# Side-chain requirements of a minibinder against a RidA family protein

The target is a RidA family protein from Alphaproteobacteria.

Target sequence: MGGMMREVVTTPDAPASTSPVALGTRGGGMVFVSGQMPRDPATGLIPPDGAEQARLSMQHCLAILKAAGSGPDKVLMAWVYVTDLAVKPAVNAVFRDTFGDRPVARNMVAVSDIGDAALVEISLIALA

Starting binder sequence: EVDLDFDFNDDSPSGNLKNLKKFLAVIVELRKKQQDGTLSEEEFEAFEKVAKKYYEYFKNVTDKRYKRLFKQYYKALKSLIEEYRRRRRRRRQ

In silico complex, binder last:
């Protein structure tokens, strides 16, 4: 069932990575979603608003989960990186909208730089 | 319709956010018109003027995060402008 092999998850529904990393991997009954930059696939750009960034980052994570046969109901853990904790209410709103009555474990930490001037980056760990 | 006649007087955090939103809208509009084939020469010249004003503004922005976004948006706009120029030259032979 869950193979011993690492499977790479691909989908056209999330932005392609420009780094030598997968959008996600699946194996051993688990799915790991790489940190998703809040890039708008229509423009290739990161919008300047933190709430929109949080929404886009989660949207990409969920698309990758779907491609892996998973979904928000199977998420166990989220890692959220922000460059300023002032965006926390916006991140919380996205989590409320996504996980509502089945909350997930989460770490949210502030870091000095995520890259590309992003304010928010989300990664998820889920069951397959 | 994107407003191409804008003023970069306010370099506070809220002003920078507003200016970035306006510039993103400019980029979206230019990309759409290029994809649709509806970009007139007059409109293209207006986008070129916006790119020049944008460059002059962002080189003086001091907030590192906003400056990096302005730079990314500027590069995207310049790429679209250069693509249009290349296609126009090829059509002229």
């Amino acid at each position: 069932m869950g193979g011993m092999m690492r499977e790479v998850v691909t989908t056209p529904d999330a932005p392609a990575s420009t780094s030598p990393v997968a959008l996600g991997t699946r194996g051993g009954g688990m799915v790991f979603v790489s940190g998703q930059m809040p890039r708008d696939p229509a423009t290739g750009l990161i919008p300047p608003d933190g709430a929109e960034q949080a929404r886009l980052s989660m949207q990409h994570c969920l698309a990758i989960l779907k491609a892996a046969g998973s979904g928000p109901d199977k998420v166990l853990m989220a890692w959220v990186y922000v460059t300023d904790l002032a965006v926390k209410p916006a991140v919380n709103a996205v989590f409320r909208d996504t996980f509502g009555d089945r909350p997930v474990a989460r770490n949210m930490v502030a870091v000095s730089d995520i890259g590309d001037a992003a304010l928010v980056e989300i990664s998820l760990i889920a069951l397959a | 319709e994107v407003d191409l006649d804008f003023d970069f007087n306010d370099d506070s955090p809220s002003g920078n956010l507003k200016n970035l939103k306006k510039f993103l809208a400019v980029i979206v509009e230019l990309r759409k018109k290029q994809q649709d084939g509806t970009l007139s020469e007059e409109e293209f010249e207006a986008f070129e003027k916006v790119a020049k004003k944008y460059y002059e503004y962002f080189k003086n922005v001091t907030d590192k995060r906003y400056k990096r976004l302005f730079k990314q948006y500027y590069k995207a706009l310049k790429s679209l402008i250069e693509e249009y120029r290349r296609r126009r030259r090829r059509r002229r032979q």

Every structure and binding outcome described here is a computational prediction, not a measurement.

## Round 1

L24N+Y73Q mutates two binder residues that touch target L45. L24, on helix 1, also meets target P47, while Y73, on helix 3, hydrogen-bonds to the backbone of target I46. The pair seems to hurt predicted binding severely. No reliable complex emerges, perhaps because polar amides cover this nonpolar patch poorly.

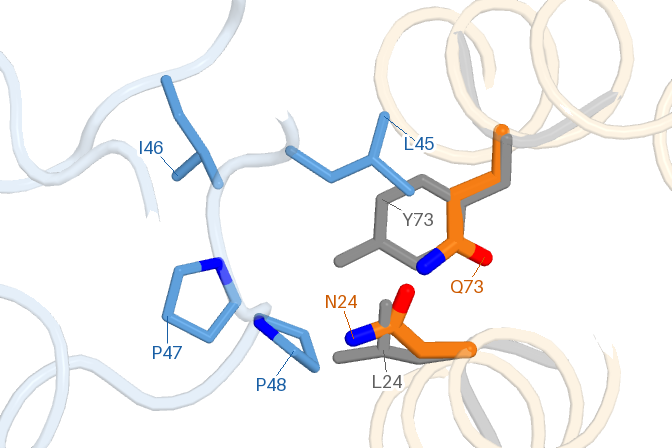
L24N+Y73Q overlaid on the earlier pose, with old side chains gray, new ones orange and target L45, I46, P47 and P48 blue. The close-ups each come from a single predicted structure, whose polar contacts are dashed; the text follows the consensus of the predictions, so the two can differ.

## Round 2

R68Q+Y73R replaces the same tyrosine along with binder R68, which forms a salt bridge with target D113 and touches A117. The model says this greatly weakens the interface. The binder's placement becomes uncertain; arginine may be a poor substitute for a ring against target L45.

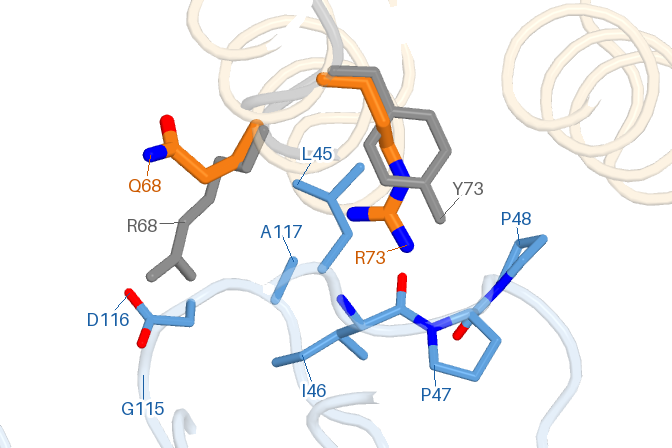
R68Q+Y73R overlaid on the earlier pose, near target L45, I46, D116 and A117.

## Round 3

R65F+Y73I pairs another tyrosine replacement with a change at binder R65, which rests against target A117 and L119. With these mutations, predicted affinity falls sharply. No dependable pose is found, suggesting that hydrophobicity alone is not enough at these positions.

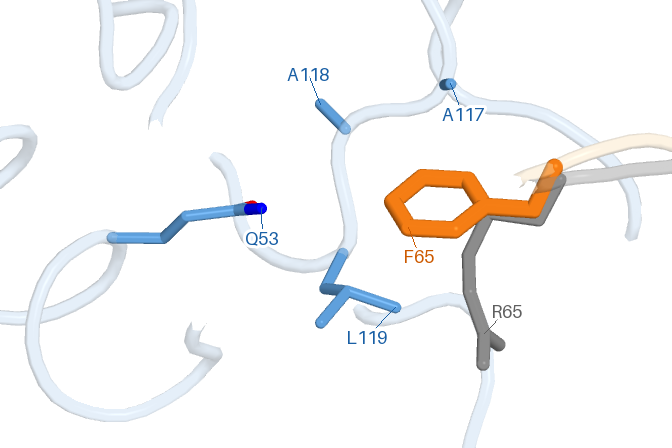
R65F overlaid on the earlier pose, near target Q53, A117 and L119.

## Round 4

L24S+Y73F revisits two binder contacts with target L45. The combination seems to hurt modelled binding badly, leaving no credible pose. Phenylalanine keeps the ring but lacks the hydroxyl, while serine gives up nonpolar surface, and either loss could be responsible.

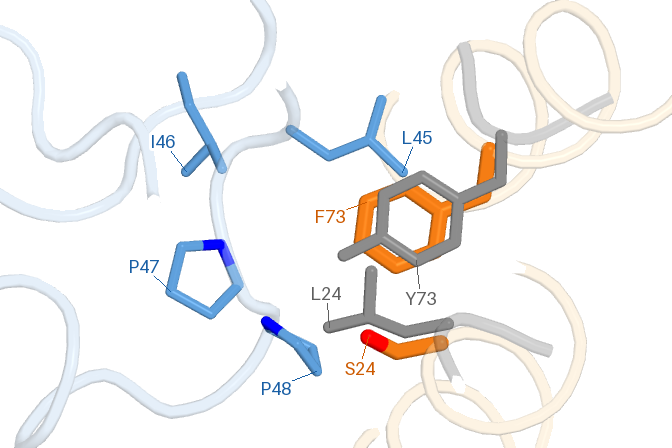
L24S+Y73F beside target L45, I46, P47 and P48.

## Round 5

L69M+Y73T changes the tyrosine together with binder L69, which spans target P48 and A117. According to the model, the interface is much weaker. The binder has no well-defined position, possibly because threonine is too short to reach the tyrosine's partners.

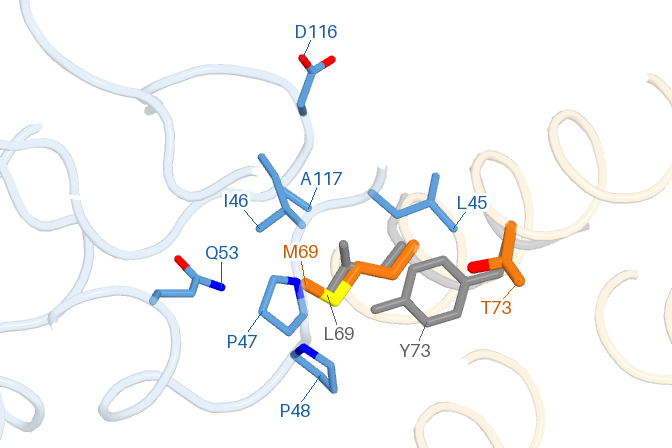
L69M+Y73T near target L45, I46, P48 and A117.

## Round 6

L24A+R31N shortens two helix 1 residues: L24, against target L45 and P47, and R31, hydrogen-bonded to the backbone of target T43. With both changes, expected affinity drops steeply. No trustworthy complex forms even with binder Y73 present, so helix 1 probably contributes too. The starting sequence remains the best design so far.

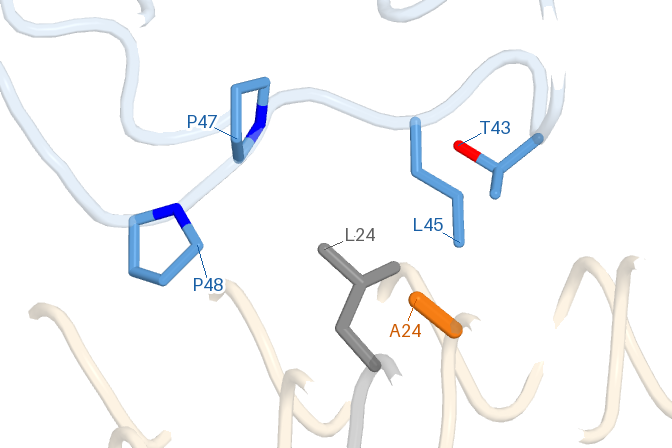
L24A near target T43, L45, P47 and P48.

## Round 7

L24Y+R68E replaces the leucine on target L45 and P47 and reverses the charge facing target D113. The pair seems to help predicted binding, and both mutations are carried forward.

Binder Y24 keeps the leucine's contacts, extends to target T43 and P48, and hydrogen-bonds to D40 and T43. Binder K21 and Y73 also gain contact with target P48. E68 still touches target A117, but loses the salt bridge and lies near the like charge of target D116. Tyrosine, offering a broad ring to the prolines and a hydroxyl to their polar neighbours, is the more obvious explanation, although neither mutation is tested alone.

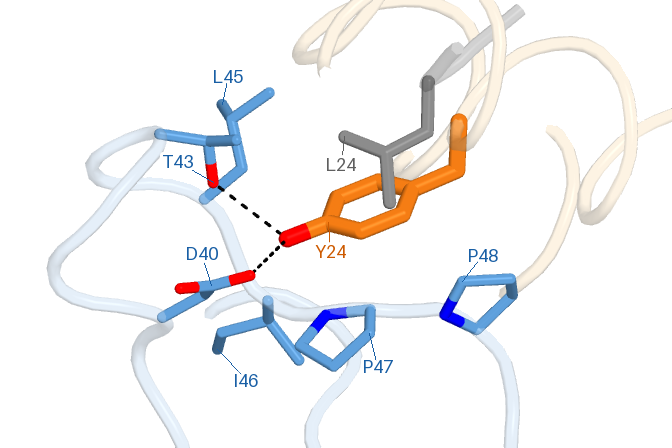
L24Y among target D40, T43, L45, P47 and P48.

## Round 8

K21R+V28R places two arginines on helix 1. Binder K21 touches target P48 and forms a salt bridge with D49, whereas V28 only grazes target T43. The model says the interface strengthens, and this becomes the best design so far.

R21 retains the bridge to target D49, and R28 lies against target T43 while forming a new bridge to D40. Binder Y24 loses its contacts with target T43, and Y73 its contact with target P48. Reaching an aspartate that valine cannot plausibly outweighs these losses, though both arginines may contribute.

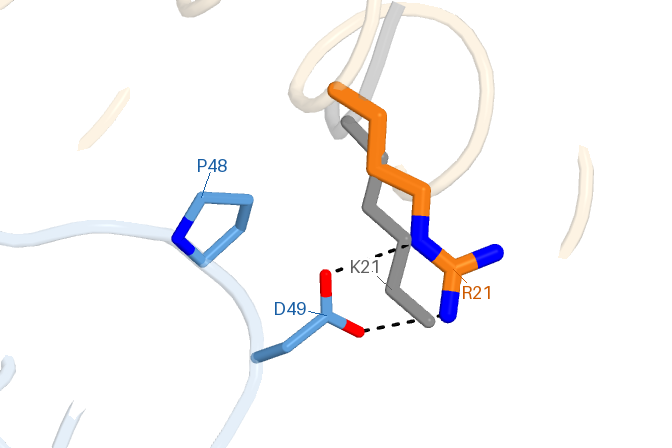
K21R beside target P48 and D49.

## Round 9

R21Q+R65Y replaces the arginine paired with target D49 and the one lying on target A117 and L119. With this pair, computed affinity falls far below that of the best design so far. Q21 touches target P48 but makes no salt bridge, while Y65 keeps its predecessor's partners. Removing two positive charges near an acidic surface is a likely cause.

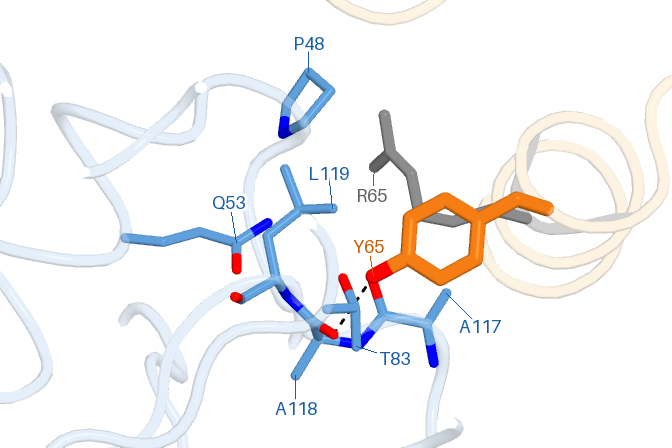
R65Y near target Q53, A117 and L119.

## Round 10

N19L+A76G alters binder N19, which has no lasting target contact, and A76, which touches target L45. The changes seem not to matter for predicted binding and are not kept. Neither new residue contacts the target steadily. Added contacts, from binder R21 to target P48 and from binder Y24 and Q72 to target I46, may offset the missing methyl group.

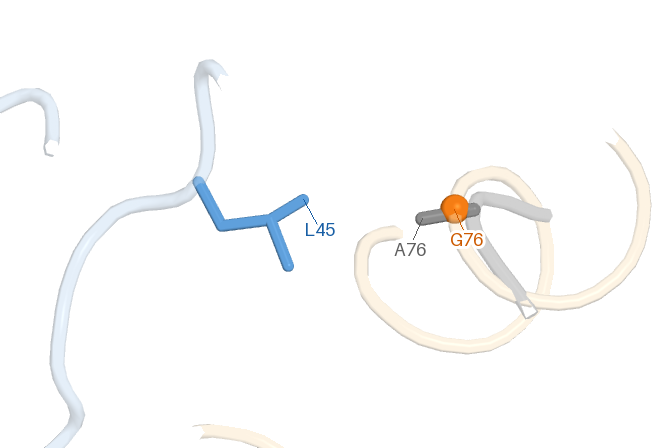
A76G beside target L45.

## Round 11

R21K+E68R restores two starting residues, replacing the arginine at target D49 and the glutamate near target D116 and A117. The model reports a weaker interface than in the best design so far. Yet K21 still pairs with target D49, and R68 regains its bridge to target D113. The contacts do not explain the decline.

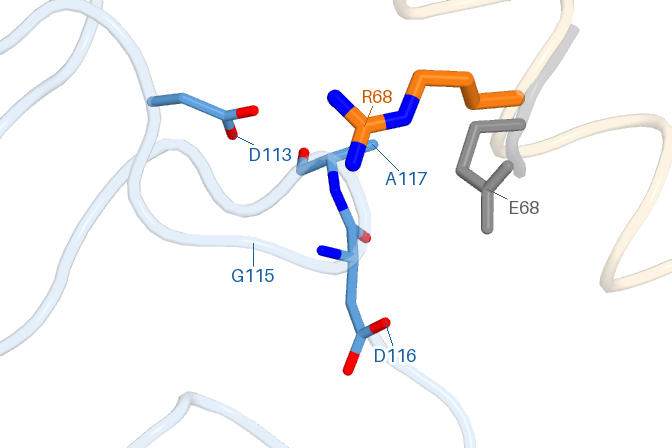
E68R near target D113, D116 and A117.

## Round 12

S14E+S79R puts charges in place of serines on helices 1 and 3, neither in consistent contact with the target. With them, predicted affinity stays about where it was, and they are not retained. The new side chains find no stable partners either, which probably explains the indifference.

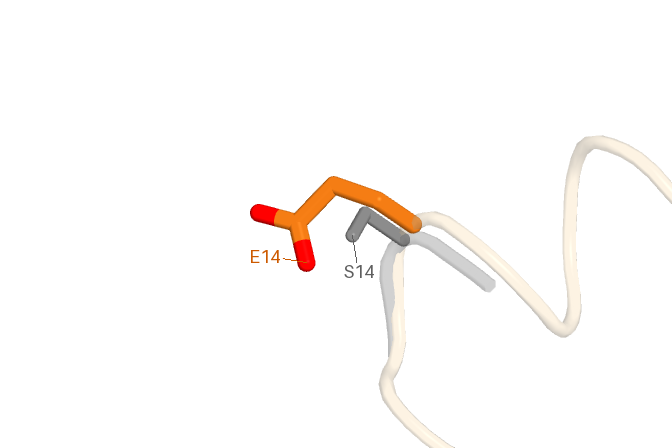
S14E, with no target residue near enough to draw.

## Round 13

Y24K+R65V replaces binder Y24, which hydrogen-bonds to target D40 and covers L45, P47 and P48, and binder R65, on target A117 and L119. This seems to hurt computed binding greatly, and no convincing pose remains. Lysine could in principle pair with the aspartate but probably cannot replace the ring's packing, and valine may lack reach.

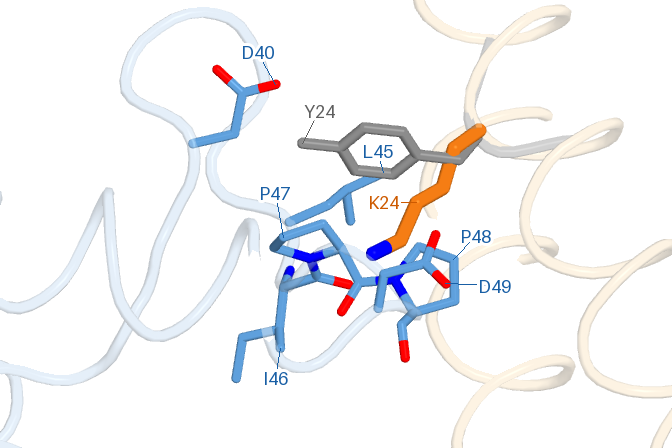
Y24K overlaid on the earlier pose, near target D40, L45, P47 and P48.

## Round 14

L20F+Y73E changes binder L20, which touches target P48, and the tyrosine at target L45 and I46. The model indicates a far weaker interface and cannot place the binder reliably. Glutamate cannot ordinarily donate a hydrogen bond and adds negative charge near an acidic site, while phenylalanine may crowd the proline.

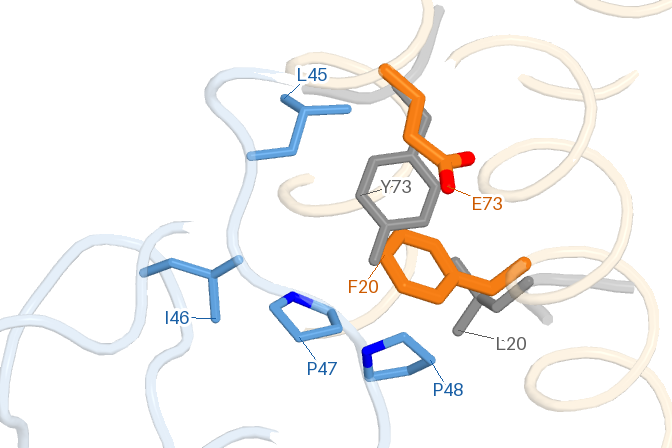
L20F+Y73E beside target L45, I46, P47 and P48.

## Round 15

R28K+E68D shortens, without changing charge, the arginine at target D40 and T43 and the glutamate on target A117. With these mutations, predicted affinity falls. K28 keeps the arginine's partners, but D68 hardly reaches target A117. Reduced packing there, or the loss of arginine's broader hydrogen-bonding group, could account for the result.

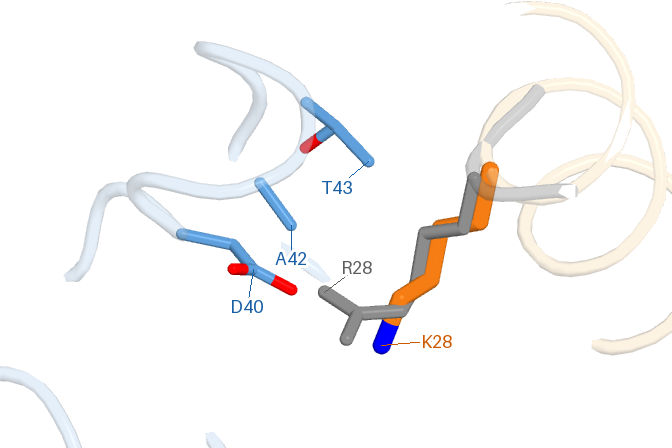
R28K near target D40, A42 and T43.

## Round 16

Y24L+R28H replaces both binder partners of target D40, the hydrogen-bonding tyrosine and the salt-bridging arginine. The pair seems to hurt predicted binding heavily, and the complex is no longer well defined. Leucine has no hydroxyl and histidine is short and mostly neutral, so the aspartate probably goes unpaired.

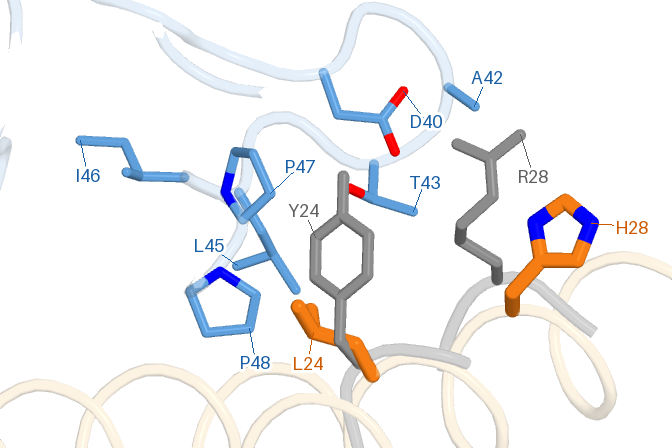
Y24L+R28H overlaid on the earlier pose, near target D40, T43, L45 and P47.

## What the predictions favor

The best design overall comes from round 8 and carries K21R+L24Y+V28R+R68E. Its interface is modelled with confidence, and its predicted binding is far better than that of the start.

Final binder sequence: EVDLDFDFNDDSPSGNLKNLRKFYAVIRELRKKQQDGTLSEEEFEAFEKVAKKYYEYFKNVTDKRYKELFKQYYKALKSLIEEYRRRRRRRRQ

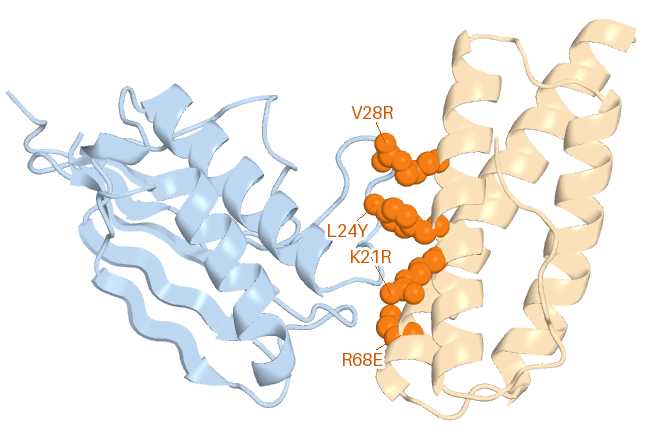
The final complex, with the target pale blue, the binder pale orange and side chains that differ from the start as orange spheres.

The predictions favor a binder that covers target L45, P47 and P48 with two tyrosines: Y24, hydrogen-bonded to target D40, and Y73, hydrogen-bonded to the backbone of target I46. Nonpolar binder residues L20, I27 and L69 complete this core. Around it, they favor arginines at binder positions 21 and 28, facing target D49 and D40. Binder R31 and Q72 bond to the target backbone at A42 and D116, while the long side chains of R65 and E68 lie on target A117. E68 is accommodated despite the nearby target D116, so charge pairing alone is an incomplete guide.

Binder positions 14, 19, 76 and 79 tolerate the mutations tried. The predictions disfavor replacing Y73, putting small or nonaromatic polar residues at position 24, and giving up the arginines at 21, 28 or 65. Because every mutation is tested with a partner, each preference for a single position remains an inference.